Researcher: The target is a putative pterin-4-alpha-carbinolamine dehydratase from Gammaproteobacteria. Its sequence is: MLNEQKCEACGIDAIALNKDDQQILLLELSGWQIIERDGIPQLEKVYKFNNFKQAWAFSNKVAALAEEEFHHPSILLEWGQVTVTWWSHSIKGLHKNDFICASRCDVTVATNKK

The starting design, a 91-residue minibinder, is: SITVKVTLWYGGDDDNPLEFEMDADDPSGTPEKDAFIDAVFDRLGDAVSPDDQEELREPLRLPLGELELVEKISENKEIAKGFKLDLAWKN

This is the structural model for those sequences.
């Protein structure tokens, strides 16, 4: 399971995933999509919540996950919604770590909504 | 080093955000953020009381300090509906 895998070190010499490998890893996720911005593929999901407080609580957990992994997404918090976008700045693309962290976000939301 | 970019919207004007960028690993926070904090409180107006603004200034100097502001915003549904916050790290 992606969420159980350990993140790898990712420096500027790491190799960005090609499109085929991106699509393979995307099959292991639910509700995530790959969006290209300025030529850079980014892994993104919109999480819906009943109110701002639930969205805020989730945003805090995603920020904590990012600190634990030393890998950080973009977090957009708004009423009833959090958009989480993972990509690897140093390689200007997607790394397996982005998919691992995305999978962990899904586990985080499942425990948060209960 | 890692930087974080903060983008904040309030009041429904999606074209006029407030932005600030700082080192995410600065453990003491930064006084350079004070002008941004002032702009945020001006944007929010009465949404955050003067007492709360005073209480929040020190936390807001820290890289993730906006999450403390969000806690106050979350206390009022109508205020929270007009609020968006983006936190984007660059590492």
């Amino acid at each position: 399971m992606l969420n159980e895998q350990k993140c790898e070190a990712c420096g500027i010499d790491a190799i960005a995933l090609n499109k085929d490998d991106q699509q393979i890893l995307l099959l292991e996720l639910s509700g995530w999509q790959i969006i290209e911005r300025d030529g850079i593929p980014q892994l993104e999901k919109v999480y819906k919540f009943n109110n701002f407080k639930q969205a805020w609580a989730f945003s805090n957990k995603v920020a904590a996950l990012a600190e634990e992994e030393f890998h950080h997404p973009s977090i957009l918090l708004e009423w009833g919604q959090v958009t989480v976008t993972w990509w690897s700045h140093s390689i200007k693309g997607l790394h397996k770590n982005d998919f691992i962290c995305a999978s962990r976000c899904d586990v985080t939301v499942a425990t948060n909504k209960k | 080093s890692i930087t974080v970019k903060v983008t904040l919207w309030y009041g429904g004007d999606d074209d006029n955000p407030l932005e600030f960028e700082m080192d995410a690993d600065d453990p003491s926070g930064t006084p350079e953020k004070d002008a941004f904090i002032d702009a945020v409180f001006d944007r929010l107006g009465d949404a955050v009381s003067p007492d709360d603004q005073e209480e929040l200034r020190e936390p807001l100097r820290l890289p993730l300090g906006e999450l403390e502001l969000v806690e106050k915003i979350s206390e009022n549904k109508e205020i929270a509906k007009g609020f968006k916050l983006d936190l984007a790290w660059k590492n």

Where do they meet?

Modeller: At an exposed target strand and the helices and loops beside it. The binder's third strand pairs with that strand, while its third and fourth helices cover nearby aromatic side chains. Every structure and binding outcome here is a computational prediction, not a measurement.

Researcher: In the first round, does K77D help, hurt or make no difference?

Modeller: It is predicted to help, and this variant becomes the working design. Lysine in the binder's fourth helix rests against target Trp79. Aspartate keeps that contact and adds a hydrogen bond, plausibly because its carboxylate can accept one from the tryptophan.

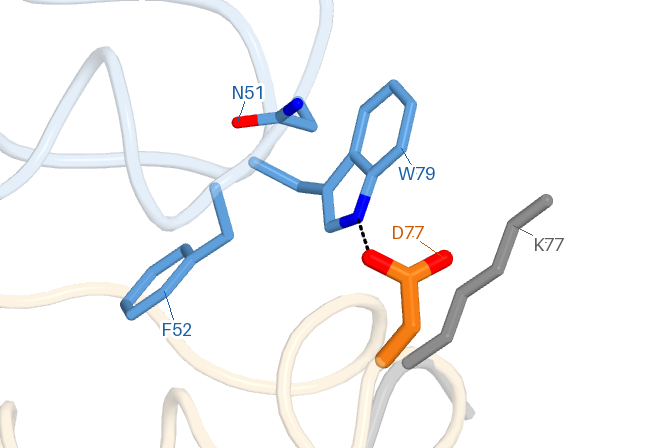
K77D, with the old side chain gray, the new one orange, and target Asn51, Phe52 and Trp79 blue. Throughout, dashed lines are the polar contacts of just the one model drawn; the text goes by what most predictions agree on, which may be fewer bonds.

Researcher: Imagine adding L85S and N91I. How would affinity compare?

Modeller: Predicted affinity is far lower. Binder position 85 still pairs with target Leu77, and 91 still touches target His89, but the third helix loses contacts with target Trp56 and Leu77. Either mutation could be responsible.

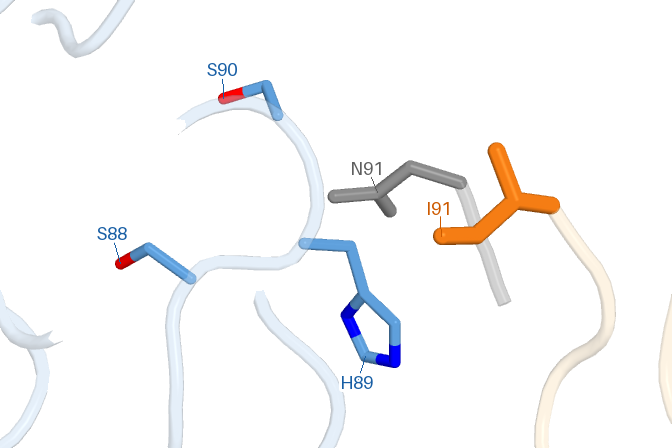
N91I beside target Ser88, His89 and Ser90.

Researcher: Is E71I neutral for binding?

Modeller: No, it is predicted to be very detrimental. Binder Glu71 lies against target Trp56, and the variant cannot be placed reliably. Branched isoleucine may suit this helical position poorly.

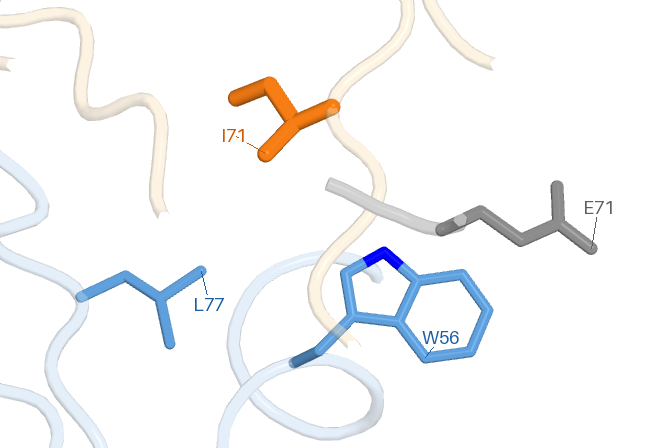
E71I overlaid on the earlier pose, near target Trp56 and Leu77.

Researcher: Do E71K and D77L disrupt association?

Modeller: Yes, severely, in the prediction. Lysine still meets target Trp56, with the charge reversed. Leucine touches target Trp79, but its side chain cannot hydrogen-bond, and binder Ile73 leaves target Phe52. The mutations' effects cannot be separated.

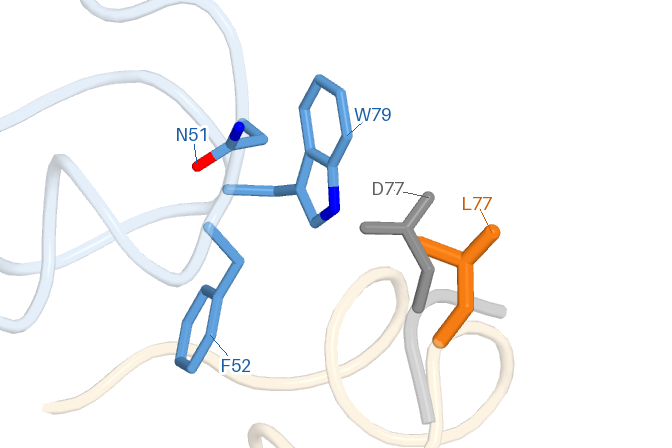
D77L beside target Asn51, Phe52 and Trp79.

Researcher: How do you rate A80I with N91Q?

Modeller: They are predicted to hurt badly, leaving no dependable pose. Binder Ala80 sits against target Phe52, and binder Asn91 against target His89. Isoleucine might crowd the phenylalanine, though this round doesn't isolate it.

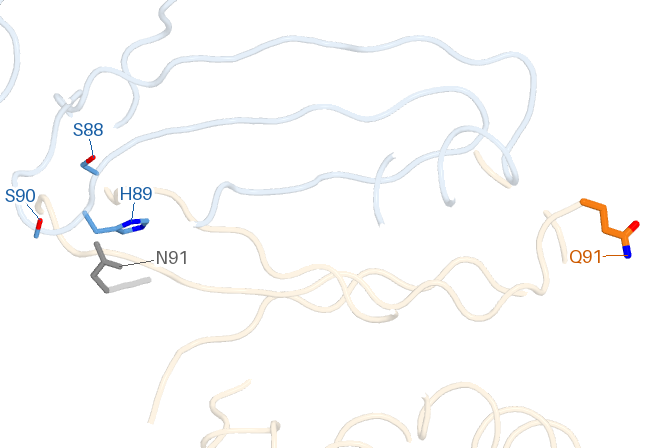
N91Q overlaid on the earlier pose, near target His89.

Researcher: Suppose the working design carries L67V and K81Y instead.

Modeller: Expected affinity is much lower. Binder Leu67 touches target Asn60 and hydrogen-bonds through its backbone to target Trp56, while binder Lys81 lies against target Trp79. The replacements' contacts are too uncertain to describe.

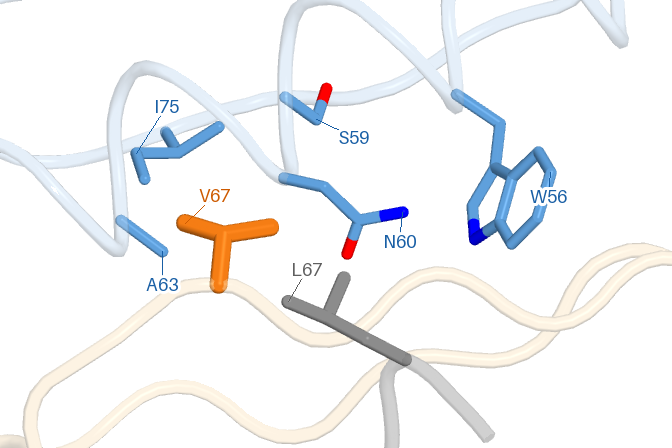
L67V overlaid on the earlier pose, near target Trp56 and Asn60.

Researcher: Are F83K and N91T neutral together?

Modeller: No, predicted binding suffers greatly, and the placement is uncertain. Both original residues touch the target, at Phe52 and His89 respectively. Replacing an aromatic partner with a charge could be costly, but threonine may contribute too.

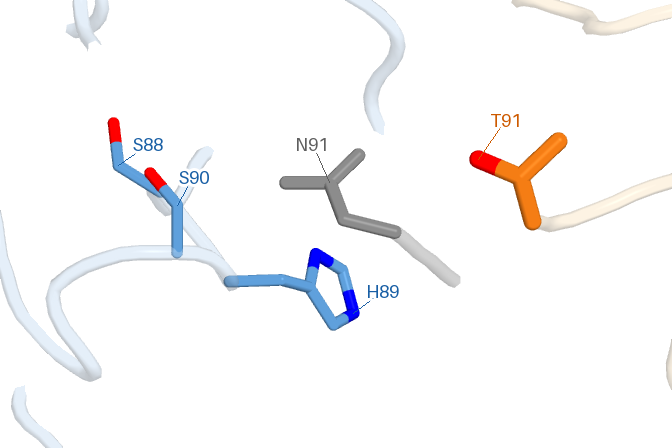
N91T overlaid on the earlier pose, near target His89.

Researcher: Does K81Y with A88M disturb association?

Modeller: Yes, modelled association is far weaker, without a trustworthy pose. Binder Ala88 only grazes target Pro73 and Ser74. Both tyrosine variants replace the lysine against target Trp79, which casts suspicion on K81Y without isolating it.

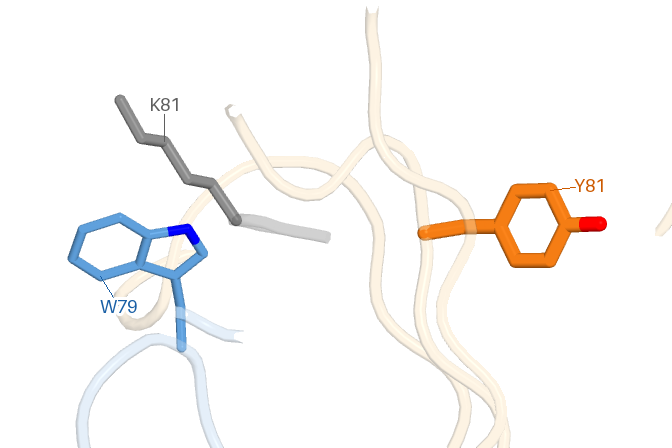
K81Y overlaid on the earlier pose, near target Trp79.

Researcher: K81F with F83V: helpful, harmful or neutral?

Modeller: Very harmful, by prediction, so the working design still carries only K77D. This pair alters the partners of target Trp79 and Phe52 together, and no reliable structure shows which matters more.

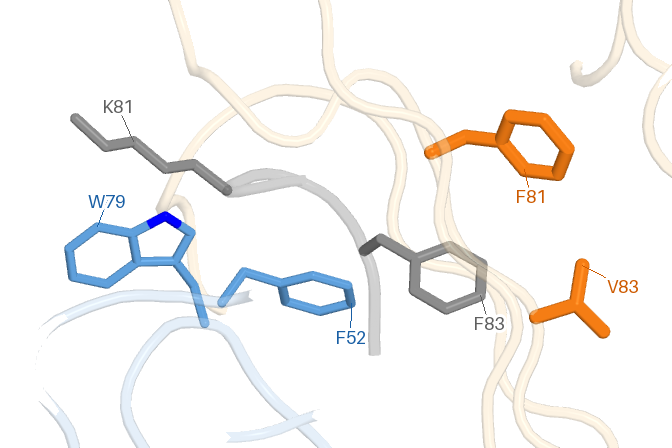
K81F and F83V overlaid on the earlier pose, near target Phe52 and Trp79.

Researcher: How would affinity compare with only E66Y added?

Modeller: It is predicted to be lower, so the working design is unchanged. Neither side chain at this third-helix position touches the target steadily, so the effect seems indirect. Binder Ser74 and Phe83 lose contact with target Phe52, perhaps outweighing extra strand packing and a salt bridge from binder Glu75 to target Lys53.

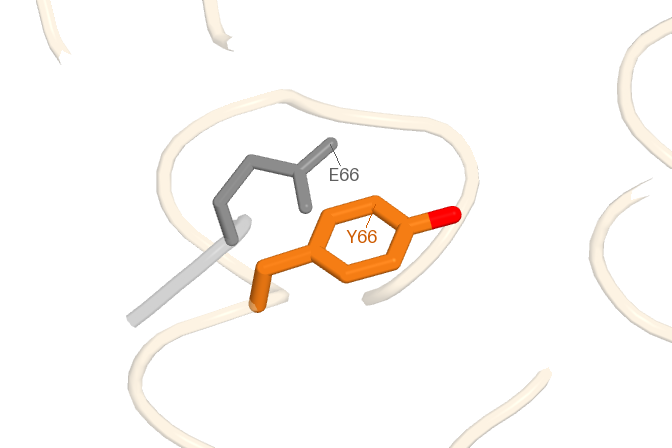
E66Y, with no target residue close enough to draw.

Researcher: Is V70A with D86R a neutral change?

Modeller: No, the predicted benefit is large, and both carry forward. Binder Val70 touches target Phe52, Trp56 and Leu77, whereas alanine keeps only Phe52. Binder Asp86 rests on target Leu76, whereas arginine skims target Ser74 through Leu76. Binder Asp77 gains hydrogen bonds to target Phe52 and Trp79, and binder Lys84 forms a salt bridge with target Glu78. A smaller side chain may let the helices settle, or removing a negative charge near that glutamate may help.

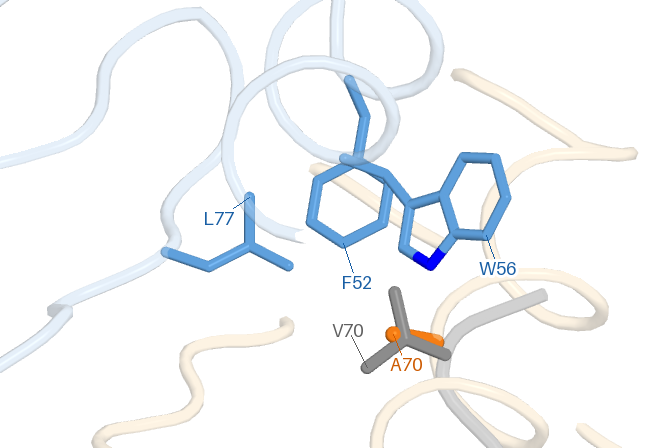
V70A beside target Phe52, Trp56 and Leu77.

Researcher: Do I79A and K84R disrupt association?

Modeller: No, predicted association is about the same, and neither is kept. Binder position 79 has no steady target contact either way, and arginine preserves the bridge to target Glu78. Binder Asp77 loses its hydrogen bonds, and the contacts don't explain why that costs so little.

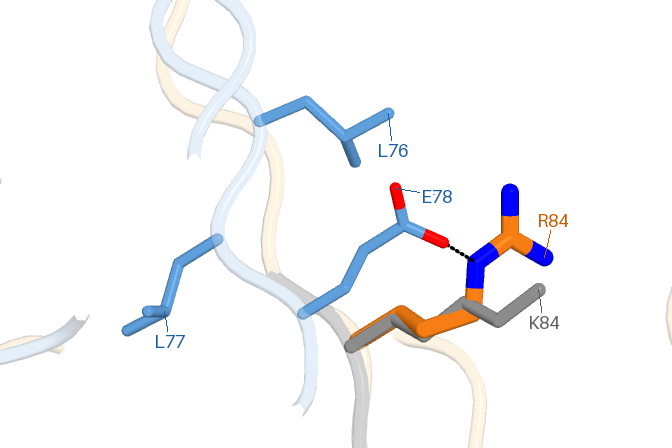
K84R beside target Leu76, Leu77 and Glu78.

Researcher: How do L85I and L87F rate?

Modeller: Neutral in the prediction, so neither stays. These positions still pair with target Leu77 and Ile75 through backbone hydrogen bonds, which need no particular side chain. Some packing is gained, while the bridge to target Glu78 is lost.

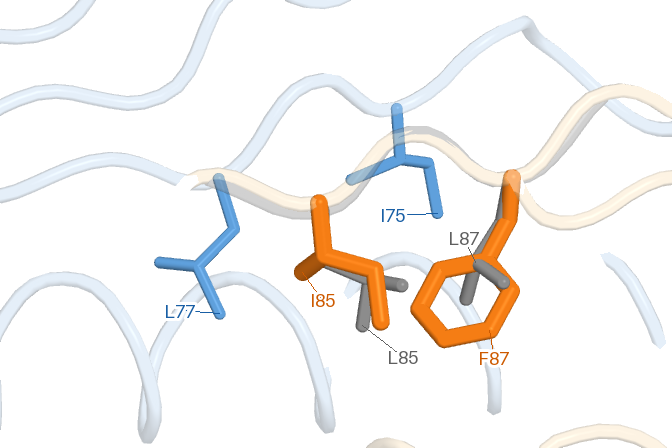
L85I and L87F beside target Ile75 and Leu77.

Researcher: Imagine K84R alone. What happens to affinity?

Modeller: Computed affinity is comparable, and lysine stays. Both side chains are long and positive, and both form the salt bridge with target Glu78.

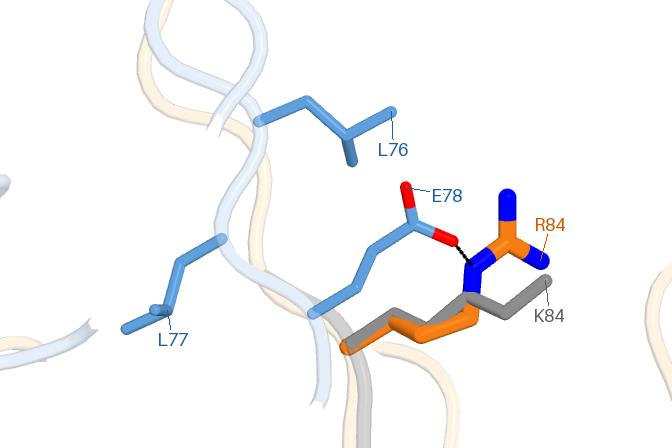
K84R near target Leu76, Leu77 and Glu78.

Researcher: Is L87V neutral?

Modeller: Yes, as modelled, and it is set aside. Valine generally suits strands, and it keeps leucine's backbone pairing with target Ile75.

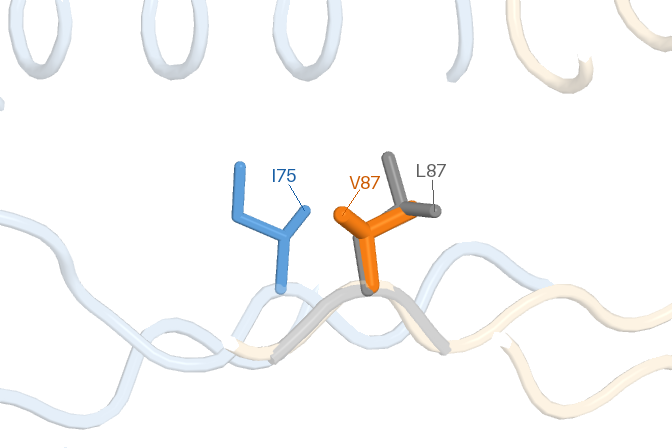
L87V beside target Ile75.

Researcher: Does W89N interfere with association?

Modeller: No, little change is predicted, and tryptophan stays. It covers target His72, Pro73 and Ile75. Asparagine retains only His72 of those, but adds a backbone hydrogen bond to target His89, which may compensate.

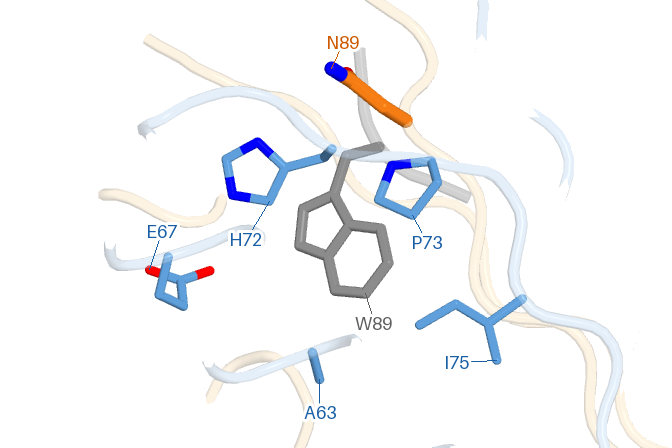
W89N beside target His72, Pro73 and Ile75.

Researcher: Does I2Y with L85I help, hurt or do neither?

Modeller: The pair is predicted to be neutral, and is not kept. Binder Ile2, in a loop, just brushes target His72, whereas tyrosine rests on target Phe70. Binder Ile85 keeps the backbone pairing with target Leu77 and also packs against it. The salt bridge to target Glu78 is lost, which may offset the added packing.

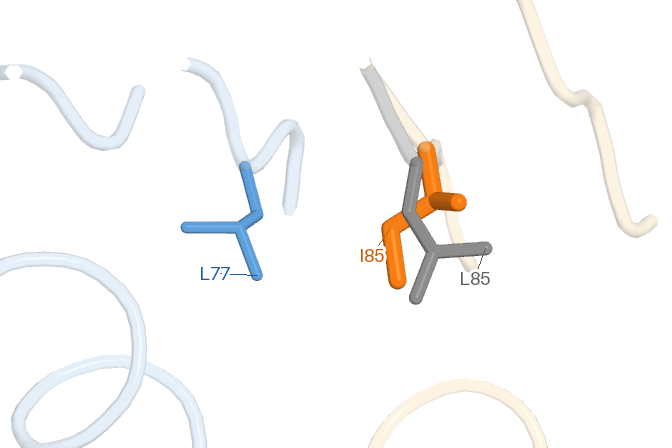
L85I beside target Leu77.

Researcher: Picture the working design with K84R and R86E. How would affinity compare?

Modeller: Predicted affinity is lower, and both are dropped. Binder Arg84 keeps the salt bridge, and Glu86 settles against target Leu76, which arginine only brushes. Binder Trp9, Leu67 and Ala70 lose contacts with target Leu76, Trp56 and Phe52 respectively. Since K84R alone is neutral, R86E is the likely cause, perhaps through repulsion from target Glu78.

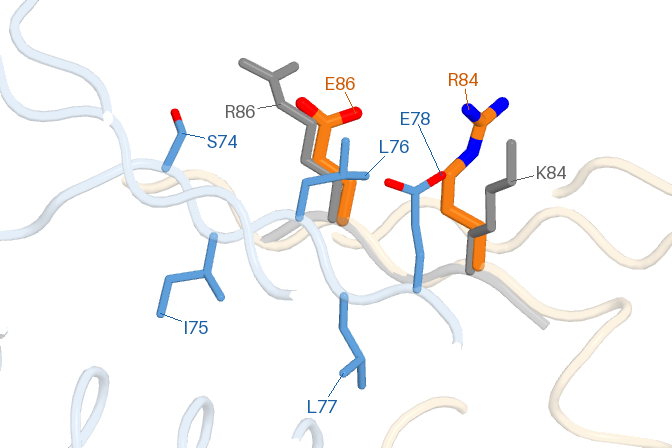
K84R and R86E beside the target strand from Ser74 to Glu78.

Researcher: Is E66Y with K90N neutral for binding?

Modeller: No, it is predicted to be beneficial, and both join the working design. Binder Tyr66 has no steady target contact, and asparagine at loop position 90 touches target His89 just as lysine does. The gains lie elsewhere: binder Leu64 meets target Glu67, and binder Asn91 forms hydrogen bonds with target His71 and His72. E66Y alone hurts on an earlier design, so K90N may be responsible, perhaps by repositioning the binder's tail, but the backgrounds differ and no round isolates it.

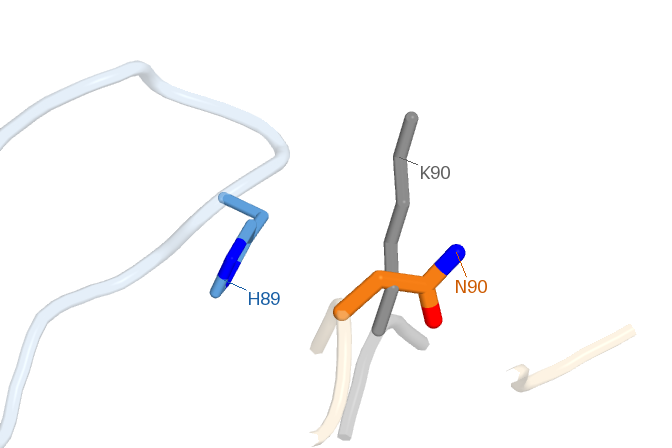
K90N beside target His89.

Researcher: Which design ranks best overall?

Modeller: That one, which carries E66Y, V70A, K77D, D86R and K90N and is predicted to bind far better than the start, with a confidently modelled interface. Its sequence is: SITVKVTLWYGGDDDNPLEFEMDADDPSGTPEKDAFIDAVFDRLGDAVSPDDQEELREPLRLPLGYLELAEKISENDEIAKGFKLRLAWNN

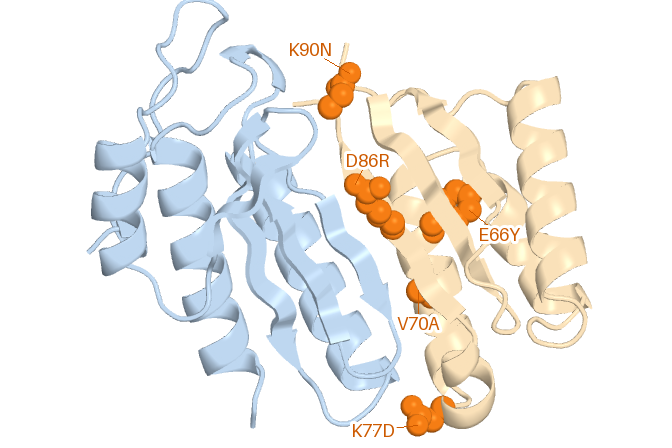
The whole final complex, with the target pale blue, the binder pale orange, and side chains that differ from the start as orange spheres.

Researcher: What does this target want from a binder?

Modeller: The predictions favor a strand whose backbone pairs with target Leu77 and Ile75 through binder positions 85 and 87, where several hydrophobic side chains serve about equally. Along that strand, they favor lysine or arginine at 84, facing target Glu78, and arginine over an acidic residue at 86. Binder position 89 accepts either tryptophan or asparagine.

Around the target's aromatic residues, they favor aspartate at binder position 77, hydrogen-bonded to target Trp79, and glutamate at 71 against target Trp56. The best design surrounds target Phe52 with small side chains at binder positions 70, 74 and 80 and a phenylalanine at 83. Its tail puts asparagines at 90 and 91 against the target's histidines.

They argue against isoleucine at binder position 71 and probably glutamate at 86. Aromatic residues at 81, serine at 85, and replacements of binder Leu67, Asp77, Ala80, Phe83 or Asn91 also look risky, though each appears only alongside another mutation, so the blame is uncertain.